The binder covered a helical stretch of the flagellar protein FliJ from Sanguibacter, where a patch of small alanines lay among serines and charged side chains. Every structure and binding outcome described here came from computational prediction, and none was measured.

The target sequence was: MSRQFRLASLLRVRKVQEDEAASQLASANREVSEARERTARASARLAGSTLDGSVPVGVWHAITASRAAMRRELEDAQSLVSARCAARDEAERVWLEARGRVRTFERLEEQHDAQVAADELAEEQKSLDEVAGRRPATYEQEEQG

The starting design, a minibinder of 79 residues, was: SDEELEELRRLKEELLEEIRREVRRRLEAGESQGVIEEAIFKAVKRRYRGNEFPSTLLVFAARSAPQVVRELEEEAARR

Predicted structure:
């Protein structure tokens, strides 16, 4: 397999990997947002369940138990935010690494294409010189001299 | 390289099995989803700190753990 086929094939694979990493990062960002919304709702529920000091003792105990459950739910939601943010940070690292590899390969491909184009131009000029006169002798050099 | 991709696949398979075992243990201990996911992420980060693919394995674990939690919760509910 030629070097050109290998380079183009590697770039295609790296672009697929970058696209996959970008998709995972987008999903991670949505999951962070969703976890934060869940935390906000849990926090609002707990804040809205404030205890009025004029309730009967049995009602007081029921409200206190309900608030304890809401507090546990809030703590779980906060743990989820922490986990999703950490995951988002790692997905960003993966994406940046994949993007860097694509960029590096894009530069190598551009250099290769430029070299191929230069080589093709040089070969075309050589062929034209052979046809045009069985090559001008040193005629052009003497006039410049 | 192909060799790196195969090693990564092997590590992911091993890690998924470990995640399943750990999630089952923690669910049986009564831990909630958020606590379990945070614990899994921290454990994987510690275990693979010196590995060649630390961020990739962490992303894999972060995506796998919620799925495993749901799967095992559904399994328990059928009993």
């Amino acid at each position: 397999m030629s070097r050109q086929f290998r380079l183009a094939s590697l770039l295609r694979v790296r672009k697929v990997q970058e696209d996959e990493a970008a998709s995972q990062l987008a999903s991670a960002n949505r999951e962070v947002s969703e976890a934060r919304e869940r935390t906000a709702r849990a926090s609002a529920r707990l804040a809205g369940s404030t205890l009025d000091g004029s309730v009967p003792v049995g009602v007081w105990h029921a409200i206190t138990a309900s608030r304890a459950a809401m507090r546990r739910e809030l703590e779980d939601a906060q743990s989820l935010v922490s986990a999703r943010c950490a995951a988002r940070d790692e997905a960003e690292r993966v994406w940046l690494e994949a993007r860097g590899r694509v960029r590096t390969f894009e530069r190598l491909e551009e250099q290769h294409d430029a070299q191929v184009a230069a080589d093709e131009l040089a070969e075309e000029q050589k062929s034209l010189d052979e046809v045009a006169g069985r090559r001008p002798a040193t005629y052009e050099q003497e006039e410049q001299g | 390289s192909d060799e790196e991709l195969e090693e990564l696949r092997r590590l992911k398979e091993e890690l998924l099995e470990e995640i399943r075992r750990e999630v089952r243990r923690r669910l049986e201990a009564g831990e909630s989803q958020g606590v379990i996911e945070e614990a899994i992420f921290k454990a994987v980060k510690r275990r693979y700190r010196g590995n060649e693919f630390p961020s990739t394995l962490l992303v894999f674990a972060a995506r796998s753990a919620p799925q495993v939690v749901r799967e095992l919760e559904e399994e328990a509910a059928r009993r």

At one end of the site, the binder's Ser32 and the backbone of its Gly34 hydrogen-bonded to target Asp76. From binder helix 2, Glu37 formed a salt bridge with target Arg84, Glu38 hydrogen-bonded to Ser79 and Ser82, and Phe41 lay across Ala86, Ala87 and Glu90. From helix 3, Ser55 hydrogen-bonded to target Glu90, while Leu58, Val59 and Ala62 together covered Ala87, Glu90 and Ala91.

Relative to the starting design, S55G strengthened the predicted association. Glycine gave up the bond to target Glu90, and binder Gly34 and Glu38 lost their hydrogen bonds too. In exchange, binder Gln33 reached target Leu80, and Val59 and Arg63 reached Gln24, which suggested a shift in how the binder sat. This became the best design so far.

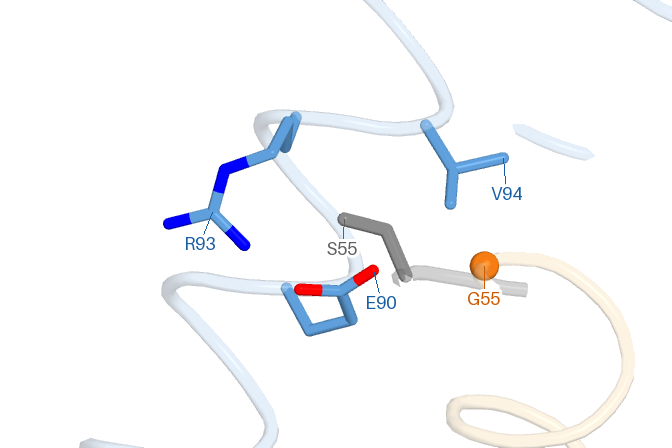
S55G near target Glu90, Arg93 and Val94, with the old side chain gray, the new one orange and target residues blue. Each close-up shows one of several predicted models, with close polar atoms joined by dashes; only those that persist from model to model count as bonds in the text.

The mutant carrying E37Q and F41V showed a large loss of predicted affinity and could not be placed reliably. Glutamine lacked the charge that had paired with target Arg84, and valine was much smaller than the ring that had covered Ala86 and Ala87. Either swap could have been responsible.

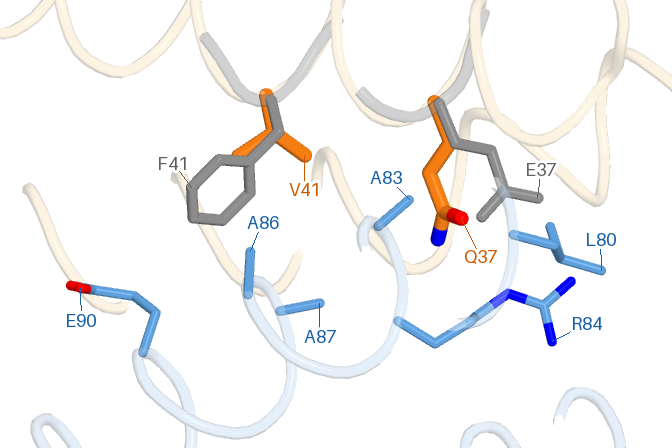
E37Q and F41V laid onto the earlier design's pose, near target Arg84, Ala86, Ala87 and Glu90.

With L58R and A62K, the binder's modelled hold loosened sharply, and no dependable pose emerged. The old helix 3 side chains had rested against target Glu90 and Ala87, and there may have been little room for long, charged replacements.

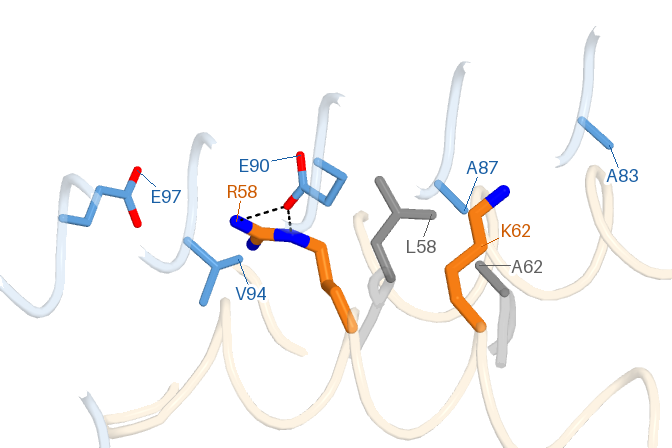
L58R and A62K beside target Ala87, Glu90 and Val94.

Relative to the best design so far, E38F with F41I greatly weakened the predicted association, leaving the binding geometry uncertain. Binder Glu38 had only grazed target Ser82 and Ala83, whereas Phe41 had sat on the alanine patch. Either added bulk at 38 or the missing ring at 41 might have spoiled the fit.

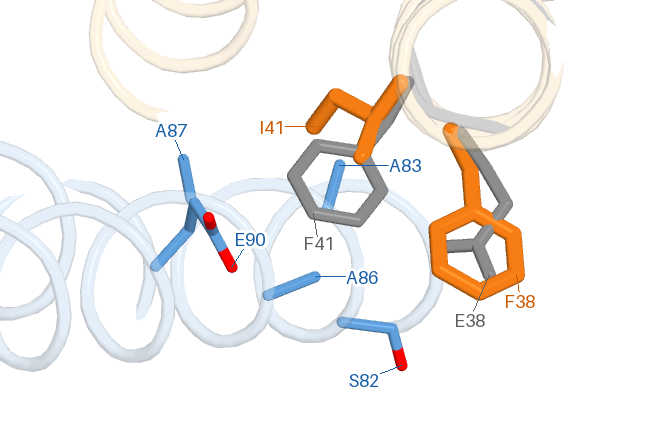
E38F and F41I with target Ser82, Ala83, Ala86, Ala87 and Glu90.

The Q33P mutant showed a steep fall in computed affinity and had no trustworthy pose. Glutamine had leaned on target Leu80. Proline offered less reach and may also have constrained the start of binder helix 2.

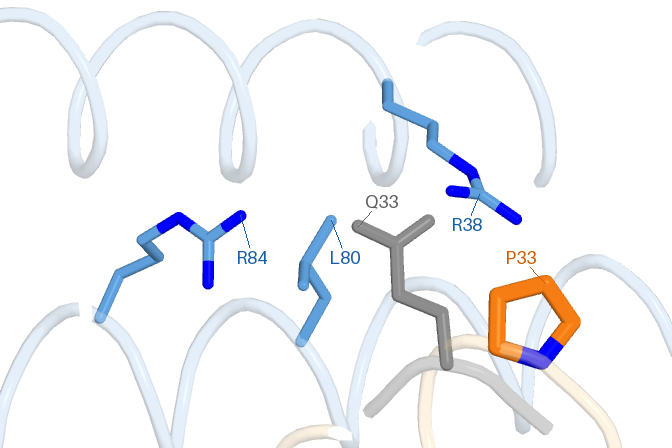
Q33P near target Arg38, Leu80 and Arg84.

With E37A, the predicted hold loosened greatly, and the binder's position became unclear. This single swap removed the carboxylate that had paired with target Arg84, suggesting that the salt bridge was an anchor.

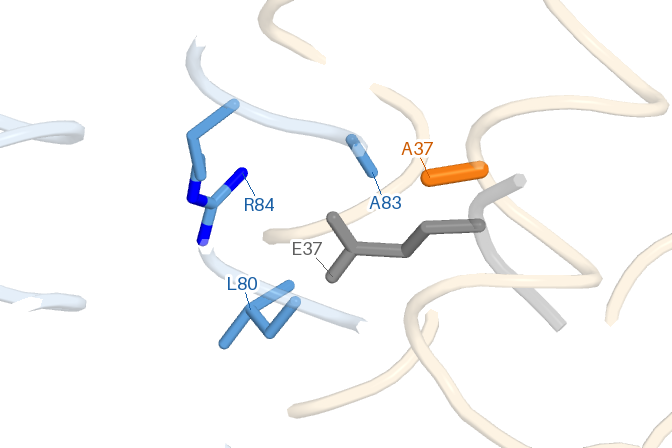
E37A facing target Leu80, Ala83 and Arg84.

Together, F41A and R63G severely weakened the modelled association and left no convincing placement. The binder lost both its ring over the alanine patch and an arginine that had hydrogen-bonded to target Gln24 and paired with Glu31. The two costs could not be separated.

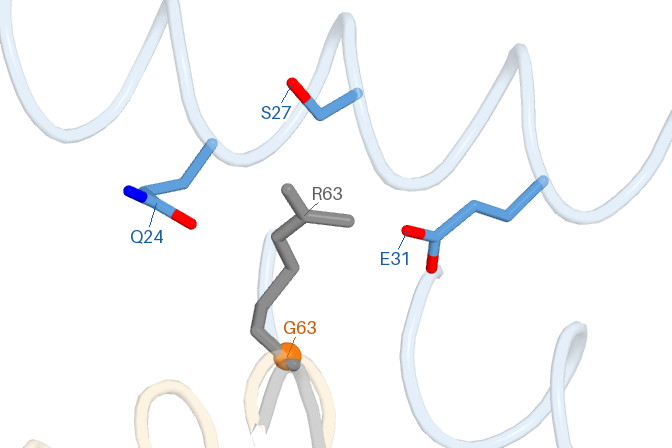
R63G laid onto the earlier design's pose, near target Gln24, Ser27 and Glu31.

Compared with the best design so far, still S55G alone, the mutant carrying E38L and G55H showed a gain in predicted affinity. Leucine settled against target Ser82 and Ala83, small neutral residues that plausibly suited it better than they had suited glutamate. Histidine, where glycine had made little contact, hydrogen-bonded to target Glu90 and lay against Arg93. Binder Gly34 regained its bond to Asp76, although some packing against target Leu80, Ala87 and Gln24 went. Both swaps were kept.

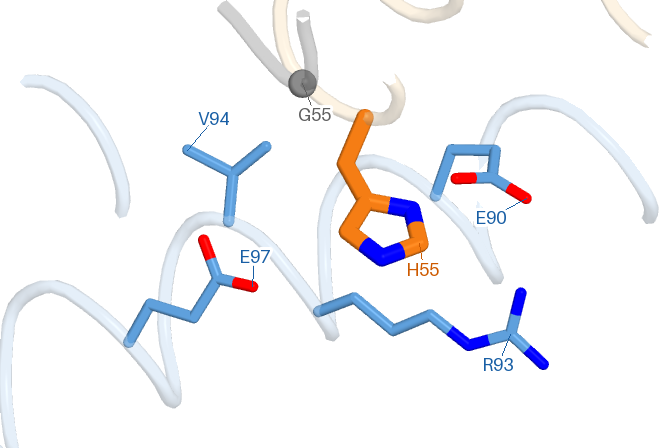
G55H among target Glu90, Arg93, Val94 and Glu97.

With T56E, the computed hold was essentially unchanged. Glutamate packed against target Val94, which threonine had only brushed, but it also came near the negative charge of Glu97. The effects may have cancelled, and threonine stayed.

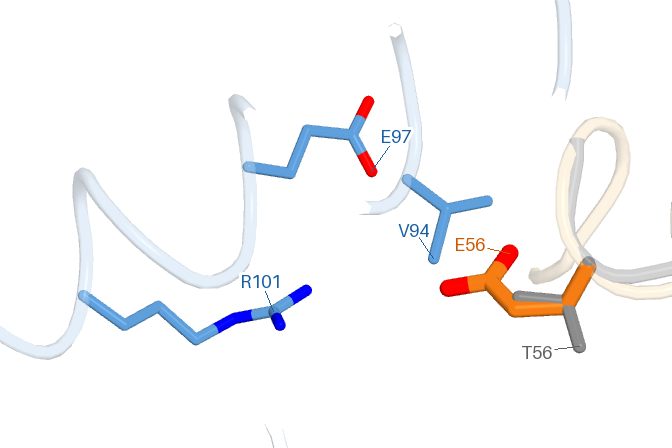
T56E beside target Val94, Glu97 and Arg101.

L38Y did not appreciably alter the predicted association. Tyrosine covered target Ser82 and Ala83 as leucine had, so this spot seemed to accept an aromatic ring without rewarding it. Leucine was retained.

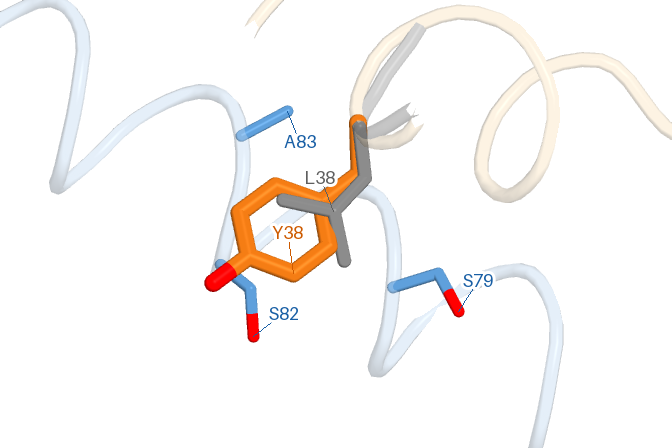
L38Y against target Ser79, Ser82 and Ala83.

The mutant carrying G34A and F41I showed a large drop in modelled affinity, with no reliable pose. A new methyl group may have crowded the backbone bond to target Asp76, or branched isoleucine may have fitted Ala86 and Glu90 less well than the flat ring.

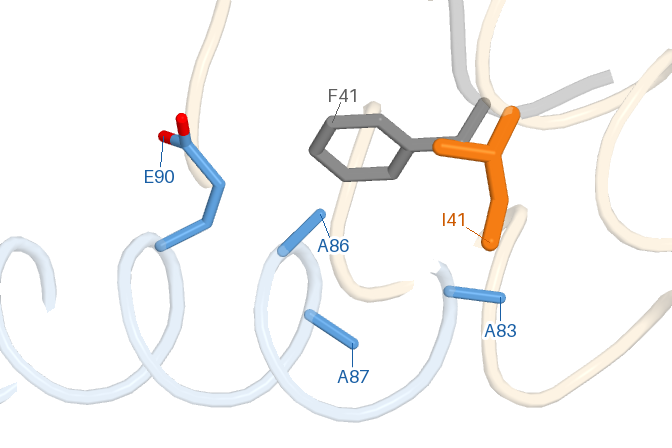
F41I with target Ala83, Ala86, Ala87 and Glu90.

With E37D and L58F, the predicted hold loosened drastically, and the complex was poorly defined. Aspartate kept the charge but might have fallen short of target Arg84, while phenylalanine added bulk where leucine had met Glu90. Neither swap was tested alone.

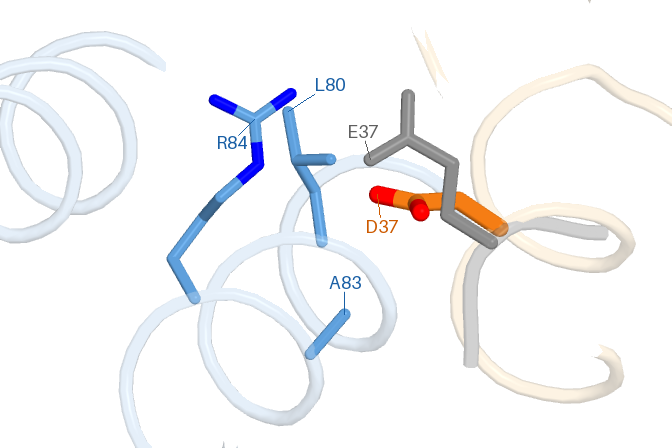
E37D laid onto the earlier design's pose, near target Leu80, Ala83 and Arg84.

H55K greatly weakened the computed association, and the binder could not be positioned with confidence. Histidine had bonded to target Glu90 and rested on Arg93. Since glycine had been tolerated here, lost contacts seemed an incomplete explanation. A long, positive side chain close to Arg93 may have been the trouble.

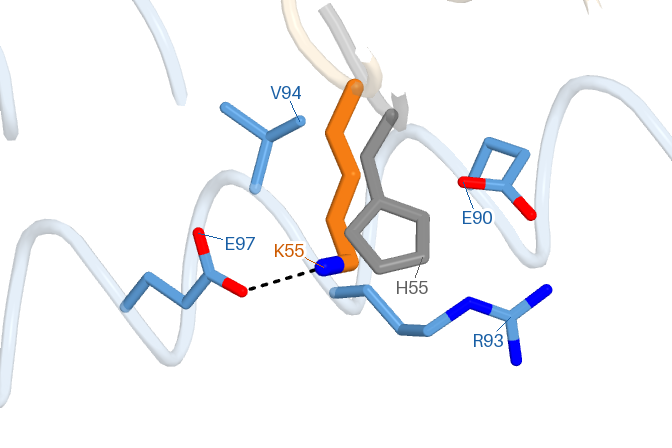
H55K near target Glu90, Arg93, Val94 and Glu97.

The P66K mutant showed a gain in predicted affinity. Proline had scarcely reached target Arg84, whereas lysine packed against both Arg84 and Glu31 and formed a salt bridge with the latter, apparently outweighing the arginine's like charge. Removing a proline may also have steadied helix 3. Elsewhere, binder Gln33 hydrogen-bonded to target Arg38 and returned to Leu80, while binder Ala62 left Ala87. The swap was carried forward.

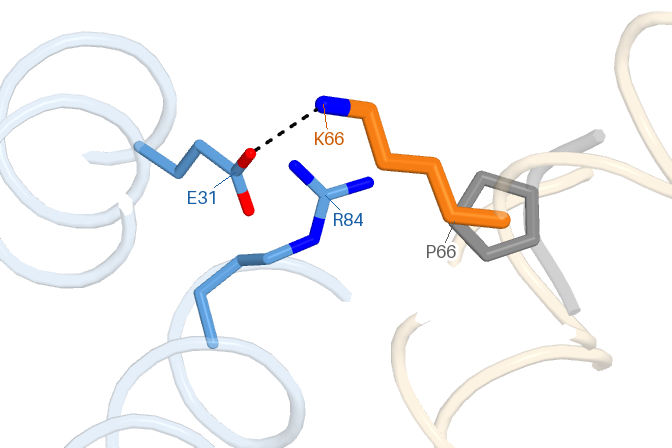
P66K with target Glu31 and Arg84.

With L58H, the modelled hold loosened sharply. Histidine kept leucine's packing against target Glu90 and added a hydrogen bond, and binder Lys45 gained a salt bridge to the same residue. However, binder Val35 lost a backbone bond to target Asp76, and Leu38 came off Ser79. These contacts did not readily explain so large a loss, though partly burying a polar ring may have been costly.

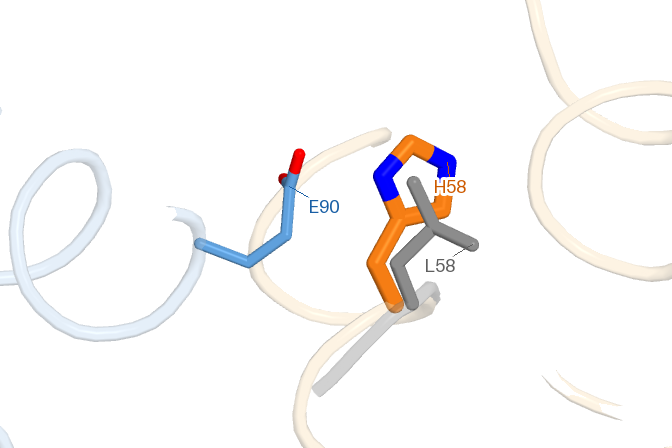
L58H beside target Glu90.

Relative to the best design so far, R63K with K66T left the predicted association about the same, and neither swap was kept. Binder position 63 lost its faint contact with target Gln24, threonine gave up the Glu31 salt bridge and only skimmed Arg84, and binder Glu37 picked up packing against Leu80. That cast doubt on the salt bridge as the source of the earlier gain at 66, which may have owed more to removing proline.

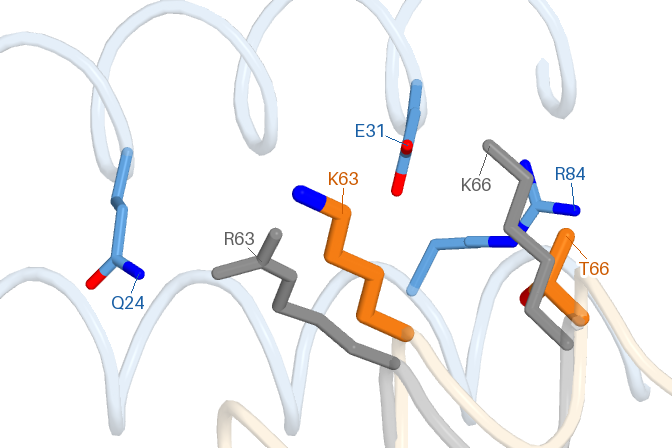
R63K and K66T near target Gln24, Glu31 and Arg84.

The H55S mutant showed no real change in computed affinity, and histidine stayed. Serine also hydrogen-bonded to target Glu90, packing there in place of Arg93, while binder Glu37 again met Leu80. The histidine ring thus seemed dispensable, hinting that E38L had mattered in the earlier pair, although that swap was never tried alone.

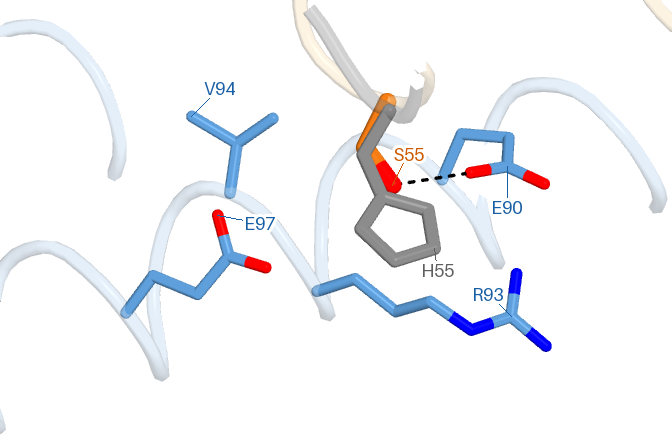
H55S among target Glu90, Arg93, Val94 and Glu97.

The best design overall carried E38L, S55H (by way of glycine) and P66K. It was predicted to bind far better than the start, with a confidently modelled interface.

Its sequence was: SDEELEELRRLKEELLEEIRREVRRRLEAGESQGVIELAIFKAVKRRYRGNEFPHTLLVFAARSAKQVVRELEEEAARR

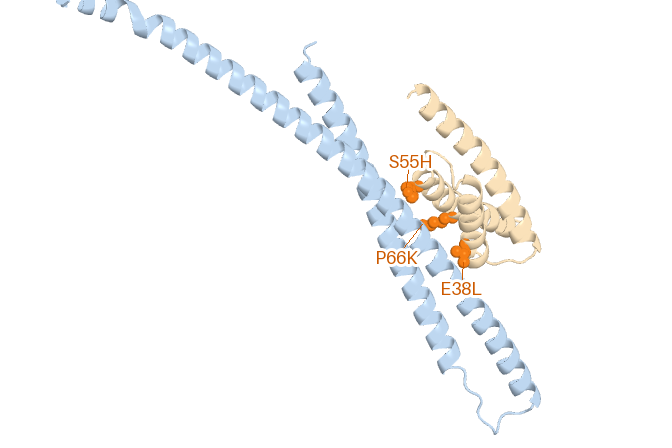
The whole final complex, with the target pale blue, the binder pale orange and the side chains changed by E38L, S55H and P66K as orange spheres.

The predictions favored a binder that held target Asp76 through Ser32 and the backbone of Gly34 and Val35, set Gln33 against target Arg38 and Leu80, and paired Glu37 with Arg84. Across the middle of the site they favored nonpolar cover, with leucine or tyrosine at binder position 38 over target Ser82 and Ala83, Phe41 over Ala86 and Glu90, and Leu58 and Val59 around Glu90 and Ala91. Every mutant lacking Phe41 fared far worse, though each carried a second swap. At binder position 55, histidine and serine served about equally as partners for Glu90. At 66, lysine was preferred to proline, and threonine did about as well as lysine when paired with R63K.

The changes the predictions most clearly disfavored in the binder were proline at 33, trimming Glu37 to alanine, lysine at 55 and histidine at 58. Extra polar contacts with target Glu90 did not ensure better predicted binding, and the designs that fared best kept both the nonpolar packing around it and the salt bridge to Arg84.